# Substitutions in an antibody Fv against an Acetomicrobium nucleotidyltransferase domain

The starting design is an antibody Fv modelled against a polymerase beta nucleotidyltransferase domain-containing protein from Acetomicrobium. It sits across a helical stretch of the target, with one heavy-chain loop reaching the neighbouring strands. All structures and binding effects described here are computed, and none has been measured.

Target sequence: MDRREELRKTAERCVWVLKDKYKVKKVFLIGSLVTGFIHERSDIDLVVEGLSSDLYIKALTDLWDLLPAGVELNLIPYEDAFESLKEETLKEGELIYG

Starting design: VH: EVQLVESGGGLVQPGGSLRLSCAASGFTFSKYIMNWVRQAPGKGLEWVGQINPKKKKPTTHYAESVKGRFTISRDDSKNSLYLQMNSLKTEDTAVYYCARLRAPDLSFDYWGQGTTVTVSS VL: DIVMTQTPLSLSVTPGQPASISCKSSQSLLDEKGKTFLNWVLQKPGQSPQRLIYEASKRSSGVPDRFSGSGSGTDFTLKISRVEAEDVGVYYCMQTLRRPTFGQGTKLEIK

Predicted complex (target, then binder):
């Protein structure tokens, strides 16, 4: 049971949907999958550039359909993120599309 | 039994501020996208904004008419949704409802009873 | 934004007679999986809104079968086969494929 590998595969499927259906510009992976130790309730944290704000709810719920039981997703539009999160994304995030 | 109860409405002058609350019960509040919807007197329904279910830094979105003036927040430990309204205008006069989004179909499956905000000189 | 246009805006019906409300969206509400993100909401006098129909045609729990929704794409209809006094209120269509938007509402009255 490799929790990190499972979560990263799930993240890649989420990126595929964001790329193919929503035509986003960039997707970064941040948080514990990139920089931290995986705990029992680790999240998938994606920062997305180029997701239209009026499509956010639909995109989020499309991605929820891909999540295994017990996995939480945070989908963060880069354009709306607080400056501290933008800095974290650029310094520590892993660019997985774009 | 799912319940949503808004409070905090009242009379305020233009330029003033109010904070509305929505107390949730009967479901796992922390797992739901929550919305604010308003209805001006004698008018239809207008979506105000939404907040996604995330413990830290949940994403929010707003209607253009309120962006920059209104802030949605949540406190999952209190099962509460909030709307901070600043720089209020007379056109913000409305009954304000909180509503729960059901993820599979994106419907608003439960609504609160509403709280009335009157912005008048 | 997706514009939702309802007709008629007002409807006066004798009890026991049918009623029909049209809703048109400015863009298709159908996704690639065949789901339609069109909902009907009823606001009875003095009450808050309540979900009536979701996914264009599915009734909420407790909604009588005299209510039916139909349509796909951009054209939708809510029908009440036999109007009753308790059906009075304002009916809104709304979409959630994108940023939520509502029709203007249709006021149903008994004459």
């Amino acid at each position: 049971m490799d929790r990190r590998e499972e979560l990263r595969k799930t993240a890649e499927r989420c990126v595929w949907v964001l790329k193919d259906k929503y035509k986003v510009k960039k997707v970064f992976l941040i948080g514990s999958l990139v920089t931290g130790f995986i705990h029992e309730r680790s999240d998938i944290d994606l920062v997305v550039e180029g997701l239209s704000s009026d499509l956010y709810i639909k995109a989020l719920t499309d991605l929820w359909d891909l999540l295994p039981a017990g996995v939480e997703l945070n989908l963060i539009p880069y354009e709306d993120a607080f400056e501290s999160l933008k800095e974290e994304t650029l310094k520590e995030g892993e660019l997985i599309y774009g | 039994e799912v319940q949503l109860v808004e409070s905090g409405g009242g009379l305020v002058q233009p330029g003033g501020s109010l904070r509305l609350s929505c107390a949730a019960s009967g479901f796992t509040f922390s797992k739901y996208i929550m919305n604010w919807v308003r209805q001006a007197p004698g008018k239809g329904l207008e979506w105000v904004g939404q907040i996604n279910p995330k413990k830290k830094k949940p994403t929010t979105h707003y209607a253009e008419s309120v962006k920059g003036r209104f802030t949605i927040s949540r406190d999952d430990s209190k099962n509460s949704l909030y709307l901070q309204m600043n720089s209020l205008k007379t056109e913000d006069t409305a009954v304000y409802y909180c509503a729960r989004l059901r993820a599979p179909d994106l419907s608003f499956d439960y609504w609160g009873q509403g709280t009335t905000v009157t912005v008048s000189s | 934004d997706i514009v939702m246009t309802q007709t008629p805006l007002s409807l006066s019906v004798t009890p026991g007679q049918p009623a029909s409300i049209s809703c048109k969206s400015s863009q298709s509400l159908l996704d690639e999986k065949g789901k339609t993100f069109l909902n009907w909401v009823l606001q009875k006098p003095g009450q808050s809104p309540q979900r009536l129909i979701y996914e264009a045609s599915k009734r909420s729990s407790g909604v009588p079968d005299r209510f039916s929704g139909s349509g796909s794409g951009t054209d939708f209809t809510l029908k009440i086969s036999r109007v009753e006094a308790e059906d009075v209120g304002v009916y809104y269509c709304m979409q959630t494929l994108r940023r939520p938007t509502f029709g203007q509402g249709t006021k149903l009255e008994i004459k």

HC and LC mark the binder's heavy and light chains, and numbering is sequential along each chain. The HC covers target Tyr56, Ile57 and Trp64, and its CDR-H2 extends to target Asn74 and Leu75. The LC gathers around target Asp54 and Lys58. Each variant is made from, and compared with, the best design so far, called the baseline.

## 1. LC D31G

LC Asp31, in CDR-L1, forms a salt bridge with target Lys58. With glycine here, computed binding goes down sharply and no reliable pose emerges. Losing the charge pair, and perhaps loosening the loop, is the likely cost.

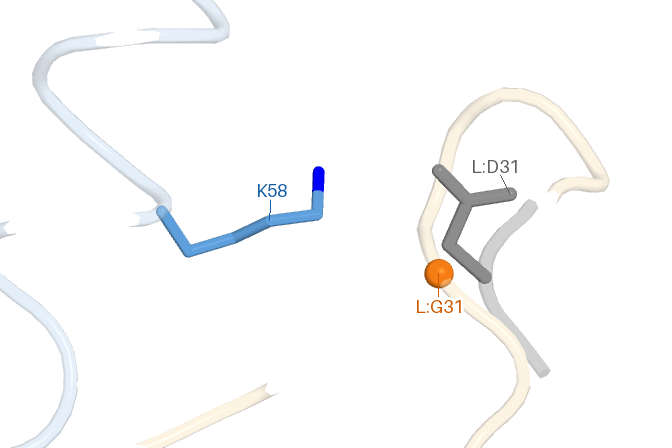
LC D31G is laid onto the earlier pose beside target Lys58, with the old side chain gray, the new residue orange and the target blue. Only one of the repeated predictions is pictured each time, with dashes for its possible hydrogen bonds; only those that persist from model to model count as bonds in the text.

## 2. HC K57Y

HC Lys57, in CDR-H2, has no lasting contact with the target. The tyrosine variant ranks far higher and becomes the baseline. Its ring lies against target Ile30, Asp45, Asn74, Ile76 and Leu85, probably burying a largely nonpolar patch that lysine left unused. LC Asp31 also settles against target Lys58, though near the like charge of target Asp62.

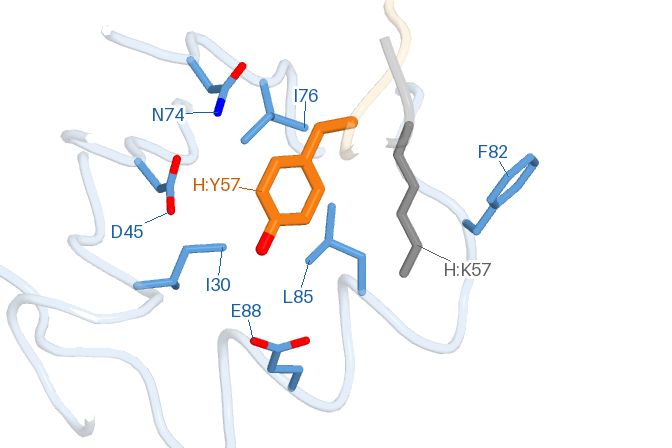
HC K57Y is shown with target Ile30, Asp45, Asn74, Ile76 and Leu85.

## 3. HC N52W

HC Asn52, in CDR-H2, hydrogen-bonds to target Tyr56. Tryptophan is predicted to be strongly deleterious. The binder can no longer be placed with confidence, which suggests that the bulky ring cannot stand in for a small polar contact.

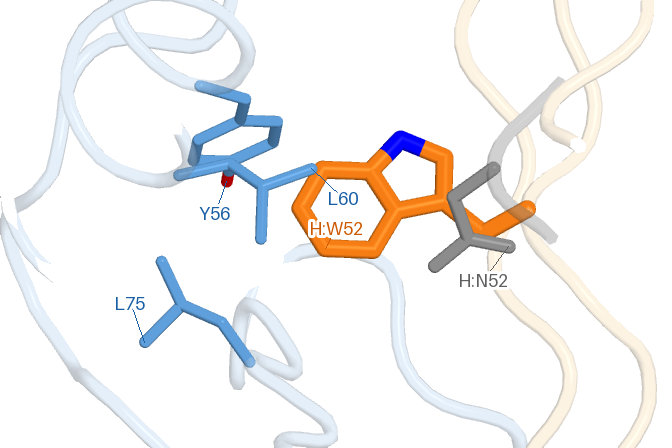
HC N52W appears beside target Tyr56, Leu60 and Leu75.

## 4. HC Y57L + LC K33R

HC Tyr57 covers the patch around target Ile76, while LC Lys33 in CDR-L1 pairs with target Asp65. This variant comes out far behind in the prediction. Neither new side chain holds a steady contact. Leucine may be too short to replace the ring, but the lost salt bridge could also contribute.

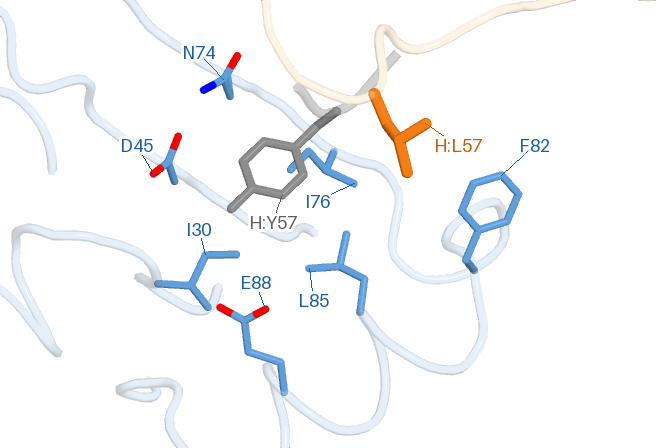
HC Y57L is drawn with target Ile30, Asn74, Ile76 and Leu85.

## 5. HC T59F + LC L97H

HC Thr59 in CDR-H2 rests on target Tyr56 and Pro77, and LC Leu97 in CDR-L3 on target Lys58. The modelled interaction gets much weaker, leaving the pose uncertain. Phenylalanine may crowd its site, or histidine may suit the lysine poorly; the two effects cannot be separated.

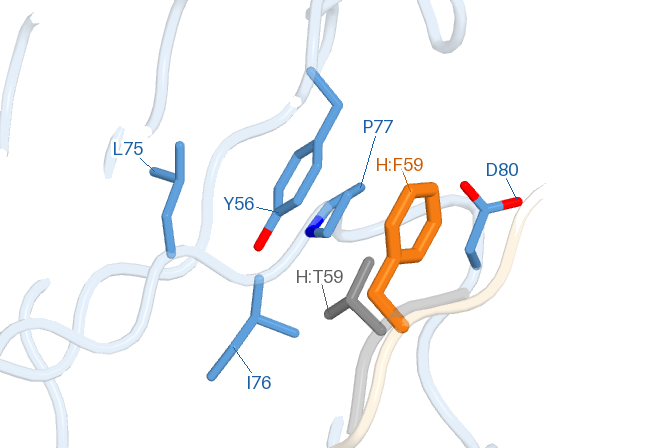
HC T59F is shown near target Tyr56, Leu75 and Pro77.

## 6. HC Y57H + HC L106F

HC Tyr57 lies against target Ile76 and Leu85, and HC Leu106 in CDR-H3 against target Lys58 and Thr61. The pair of substitutions ranks far lower and yields no dependable pose. A smaller, more polar ring at HC 57 or extra bulk at HC 106 could be responsible.

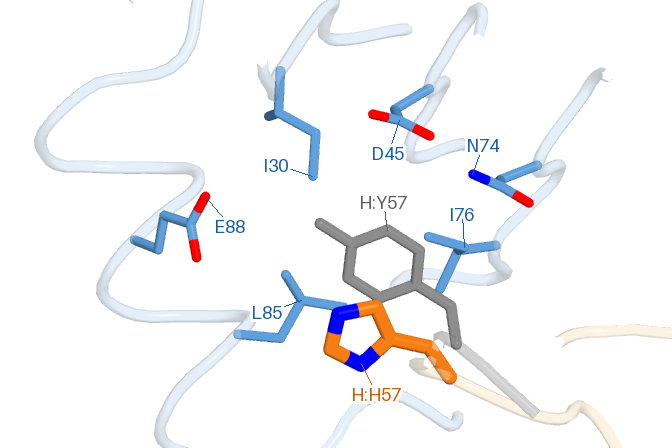
HC Y57H appears among target Ile30, Asn74, Ile76 and Leu85.

## 7. HC K31Y

HC Lys31, in CDR-H1, only grazes target Trp64. Computed binding goes down steeply with tyrosine. The new ring makes the same marginal contact, and LC Lys33 gains a salt bridge to target Asp62, so the contacts do not explain the loss.

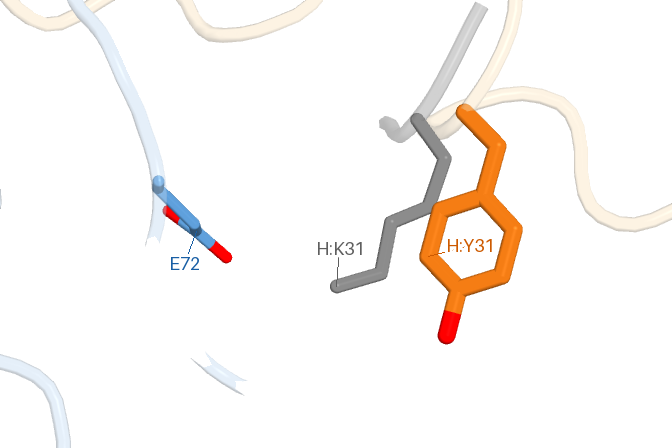
HC K31Y is drawn with target Glu72.

## 8. HC I33Y

HC Ile33, in CDR-H1, sits against target Ile57 and Trp64. The substitution is predicted to be highly deleterious, and the model finds no convincing pose. Tyrosine is probably too large for this space against the helix.

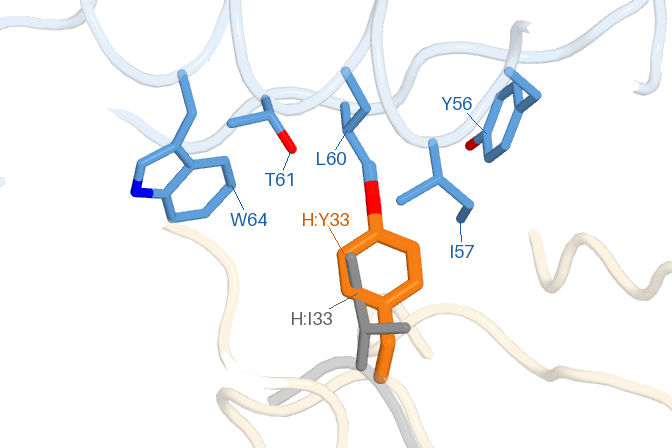
HC I33Y is shown with target Ile57, Leu60, Thr61 and Trp64.

## 9. HC K54Q

In the baseline, HC Lys54 of CDR-H2 forms a salt bridge with target Glu72 and touches target Asn74. Glutamine comes out ahead in the prediction and is carried forward. It contacts target Asn74 and Leu75 and hydrogen-bonds to target Tyr56 and the Leu75 backbone, while HC Asn52 gains packing against Tyr56. A neutral hydrogen-bonding group seems to suit this strand better than the charge pair.

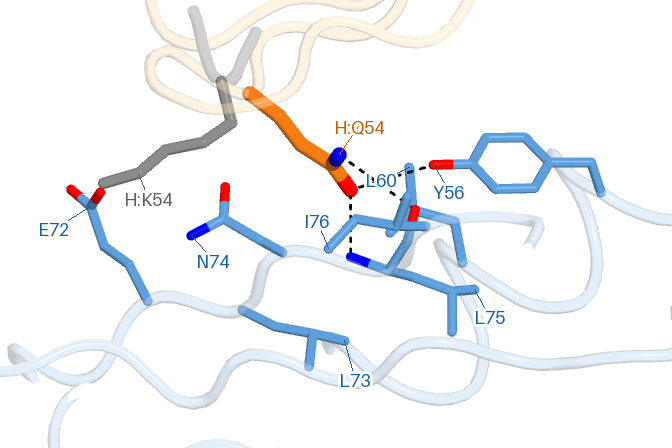
HC K54Q appears with target Tyr56, Glu72, Asn74 and Leu75.

## 10. HC Q54S + LC R99L

HC Gln54 hydrogen-bonds to target Tyr56 and Leu75. LC Arg99, in CDR-L3, hydrogen-bonds to target Ser53 and meets target Asp54 through packing and a backbone-to-backbone hydrogen bond. The modelled interaction gets stronger, and both substitutions enter the baseline.

HC Ser54 now hydrogen-bonds to target Asn74, and HC Asn52 loses its added packing. LC Leu99 keeps both contacts with target Asp54 but gives up the bond to Ser53. Shorter side chains may cost less to hold in place, although neither substitution can be credited alone.

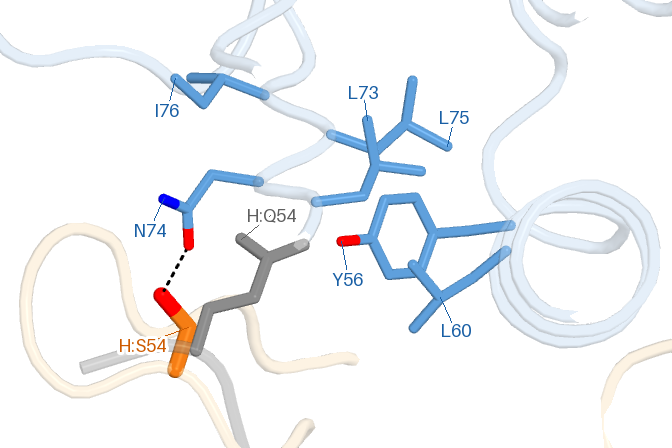
HC Q54S is drawn beside target Tyr56, Asn74 and Leu75.

## 11. HC N52L + LC R98Y

HC Asn52 bonds to target Tyr56, while LC Arg98 in CDR-L3 lies along target Asp54 and Leu55, forming a salt bridge with the aspartate. The variant ranks much lower. HC Leu52 touches target Tyr56, Ile57 and Leu60, and LC Tyr98 retains the arginine's packing, but both polar links disappear. HC Thr59 and HC His61 also lose contact with target Pro77 and Ser53, respectively. The added nonpolar contact apparently cannot repay these losses.

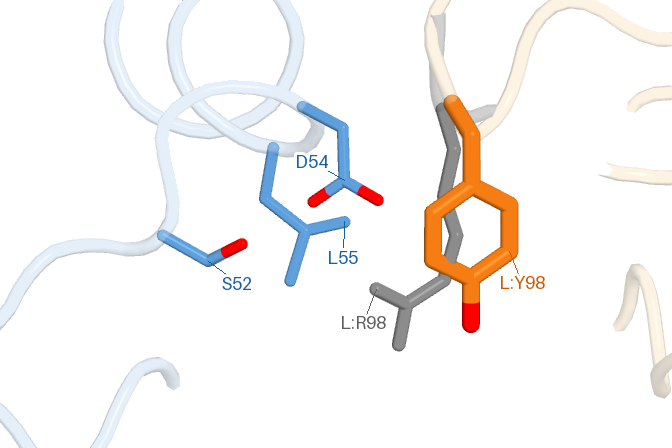
LC R98Y is shown with target Ser52, Asp54 and Leu55.

## 12. HC I33V

HC Ile33 contacts target Ile57 and Trp64. Trimming it to valine is predicted to be neutral, and the baseline keeps isoleucine. Valine holds target Ile57 but loses Trp64, while HC Asn52 gains packing on target Tyr56. A compact branched side chain appears sufficient here.

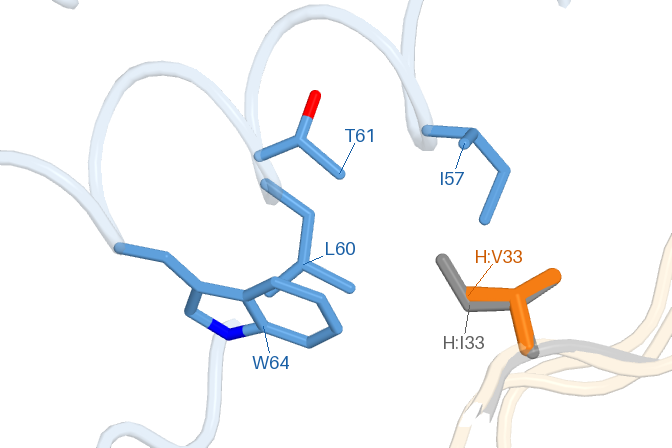
HC I33V appears near target Ile57, Leu60 and Trp64.

## 13. LC E32D

LC Glu32, in CDR-L1, leans on target Lys21 and forms a salt bridge with it. Computed binding stays about level, so the baseline stands. Aspartate preserves both contacts, suggesting that either length of acid can reach the lysine.

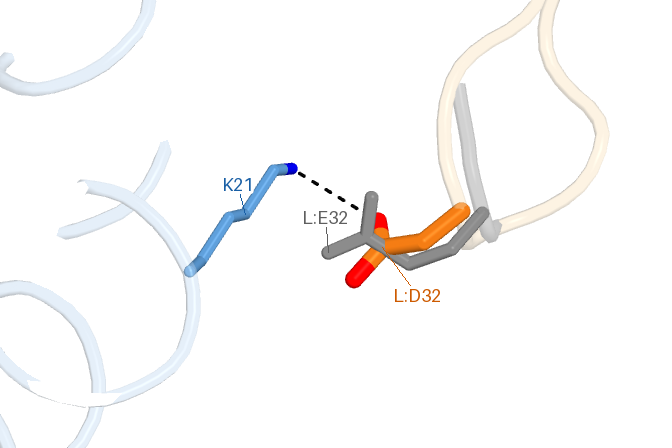
LC E32D is drawn with target Lys21.

## 14. HC Q50F + HC Y57R

HC Gln50, in CDR-H2, touches target Ile57, and HC Tyr57 now covers target Asn74, Ile76 and Leu85. The combination falls far behind in the prediction.

HC Phe50 contacts target Tyr56 and Ile57. HC Arg57 keeps target Ile76 and Leu85, loses Asn74 and forms a salt bridge with Glu88. Other contacts appear too, including a salt bridge from HC Lys55 to target Glu72. These gains do not explain the drop, which may reflect loss of the tyrosine ring or strain from the phenylalanine.

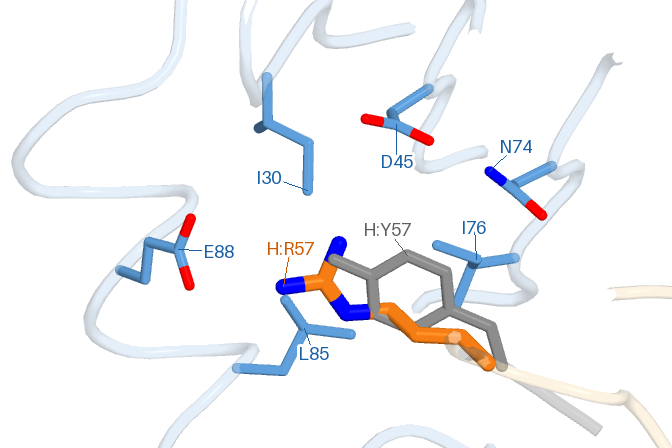
HC Y57R is shown among target Asn74, Ile76, Leu85 and Glu88.

## 15. LC L97V

LC Leu97 rests against target Lys58. Valine ranks about the same and is not adopted. It only brushes target Asp54, Leu55 and Lys58, so the leucine's closer packing probably contributes little.

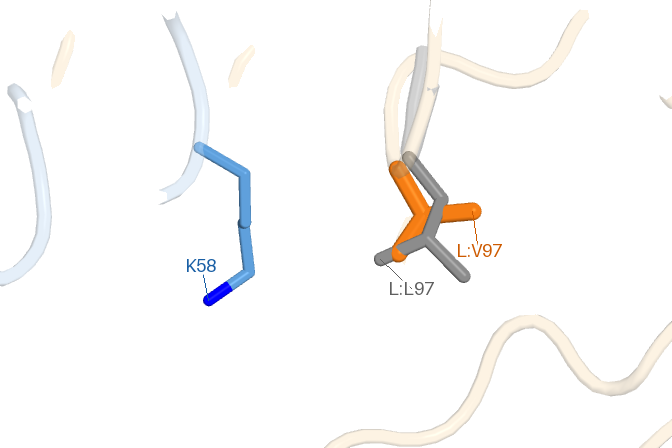
LC L97V appears beside target Lys58.

## 16. HC N52Y

HC Asn52 still hydrogen-bonds to target Tyr56. With tyrosine, the modelled interaction becomes far weaker. The ring lies on target Tyr56 and Ile57 without that bond, and new contacts from HC Leu106 and LC Lys33 do not compensate. Together with the tryptophan and leucine variants, this points to a need for a small polar residue.

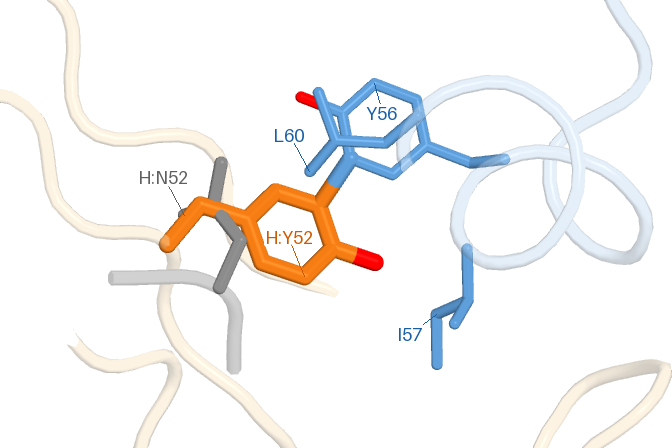
HC N52Y is drawn with target Tyr56, Ile57 and Leu60.

## 17. HC L101I

HC Leu101, in CDR-H3, makes only glancing contact with target Ile57. The substitution is neutral in the prediction, and leucine stays. Isoleucine is equally peripheral, which probably explains the tolerance, although HC Asn52 gains packing on target Tyr56.

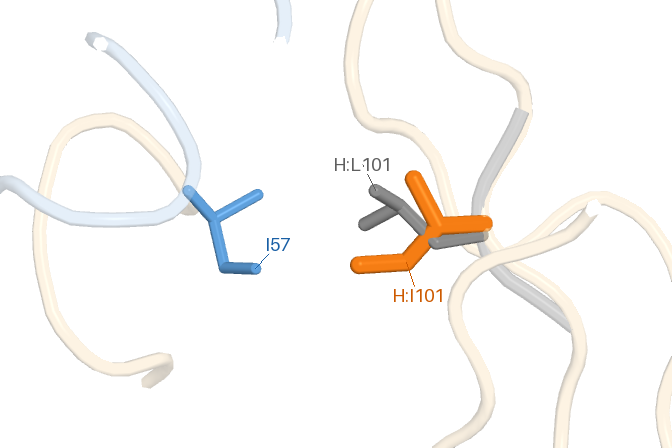
HC L101I is shown near target Ile57.

## 18. LC L99H

LC Leu99 lies against target Asp54, and their backbones share a hydrogen bond. Histidine leaves computed binding essentially unchanged and is not carried forward. It keeps both contacts and adds packing on target Ser53 and a hydrogen bond to that residue's backbone. The backbone link common to arginine, leucine and histidine may matter more than these additions.

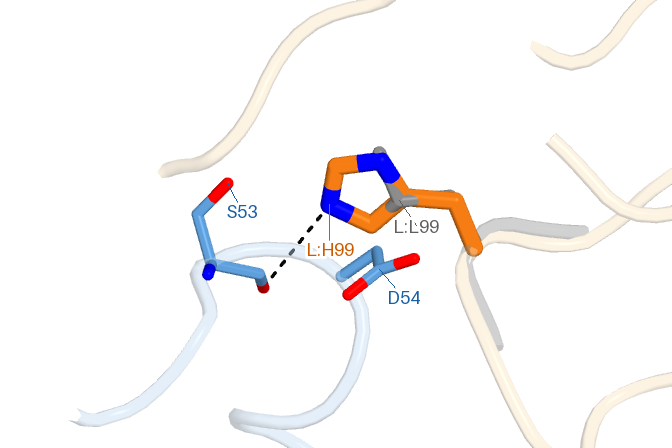
LC L99H appears with target Ser53 and Asp54.

## The final design and what the target favors

The best design overall is variant 10, which carries HC K54S + HC K57Y + LC R99L relative to the start. It ranks far higher than the starting design, and its interface is predicted with confidence.

Final design: VH: EVQLVESGGGLVQPGGSLRLSCAASGFTFSKYIMNWVRQAPGKGLEWVGQINPSKKYPTTHYAESVKGRFTISRDDSKNSLYLQMNSLKTEDTAVYYCARLRAPDLSFDYWGQGTTVTVSS VL: DIVMTQTPLSLSVTPGQPASISCKSSQSLLDEKGKTFLNWVLQKPGQSPQRLIYEASKRSSGVPDRFSGSGSGTDFTLKISRVEAEDVGVYYCMQTLRLPTFGQGTKLEIK

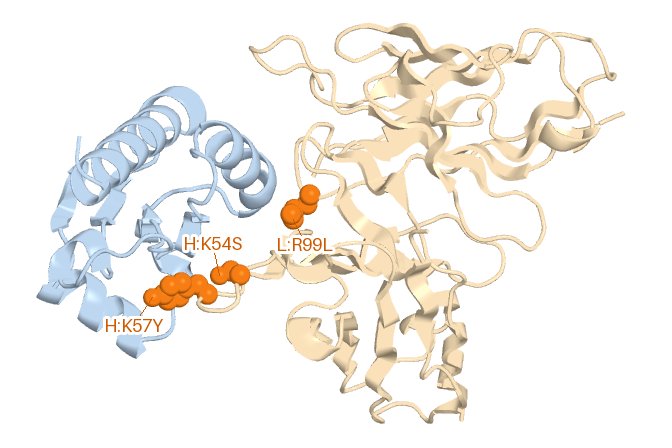
The final complex is shown with the target pale blue, the binder pale orange and the side chains that differ from the start as orange spheres.

The predictions most clearly favor tyrosine at HC 57, covering target Asn74, Ile76 and Leu85. Every variant replacing it ranks far lower, though each also carries a second substitution. Nearby, they favor asparagine at HC 52 for its bond to target Tyr56, a neutral hydrogen-bonding residue at HC 54, and isoleucine or valine at HC 33.

On the light chain, they favor LC Asp31 opposite target Lys58 and, less certainly, LC Arg98 opposite target Asp54. There is room for either acid at LC 32, leucine or valine at LC 97, and leucine or histidine at LC 99.

The changes to avoid, by these predictions, are large aromatic residues at HC 31, 33 and 52, glycine at LC 31, and trading established polar links for extra nonpolar contact.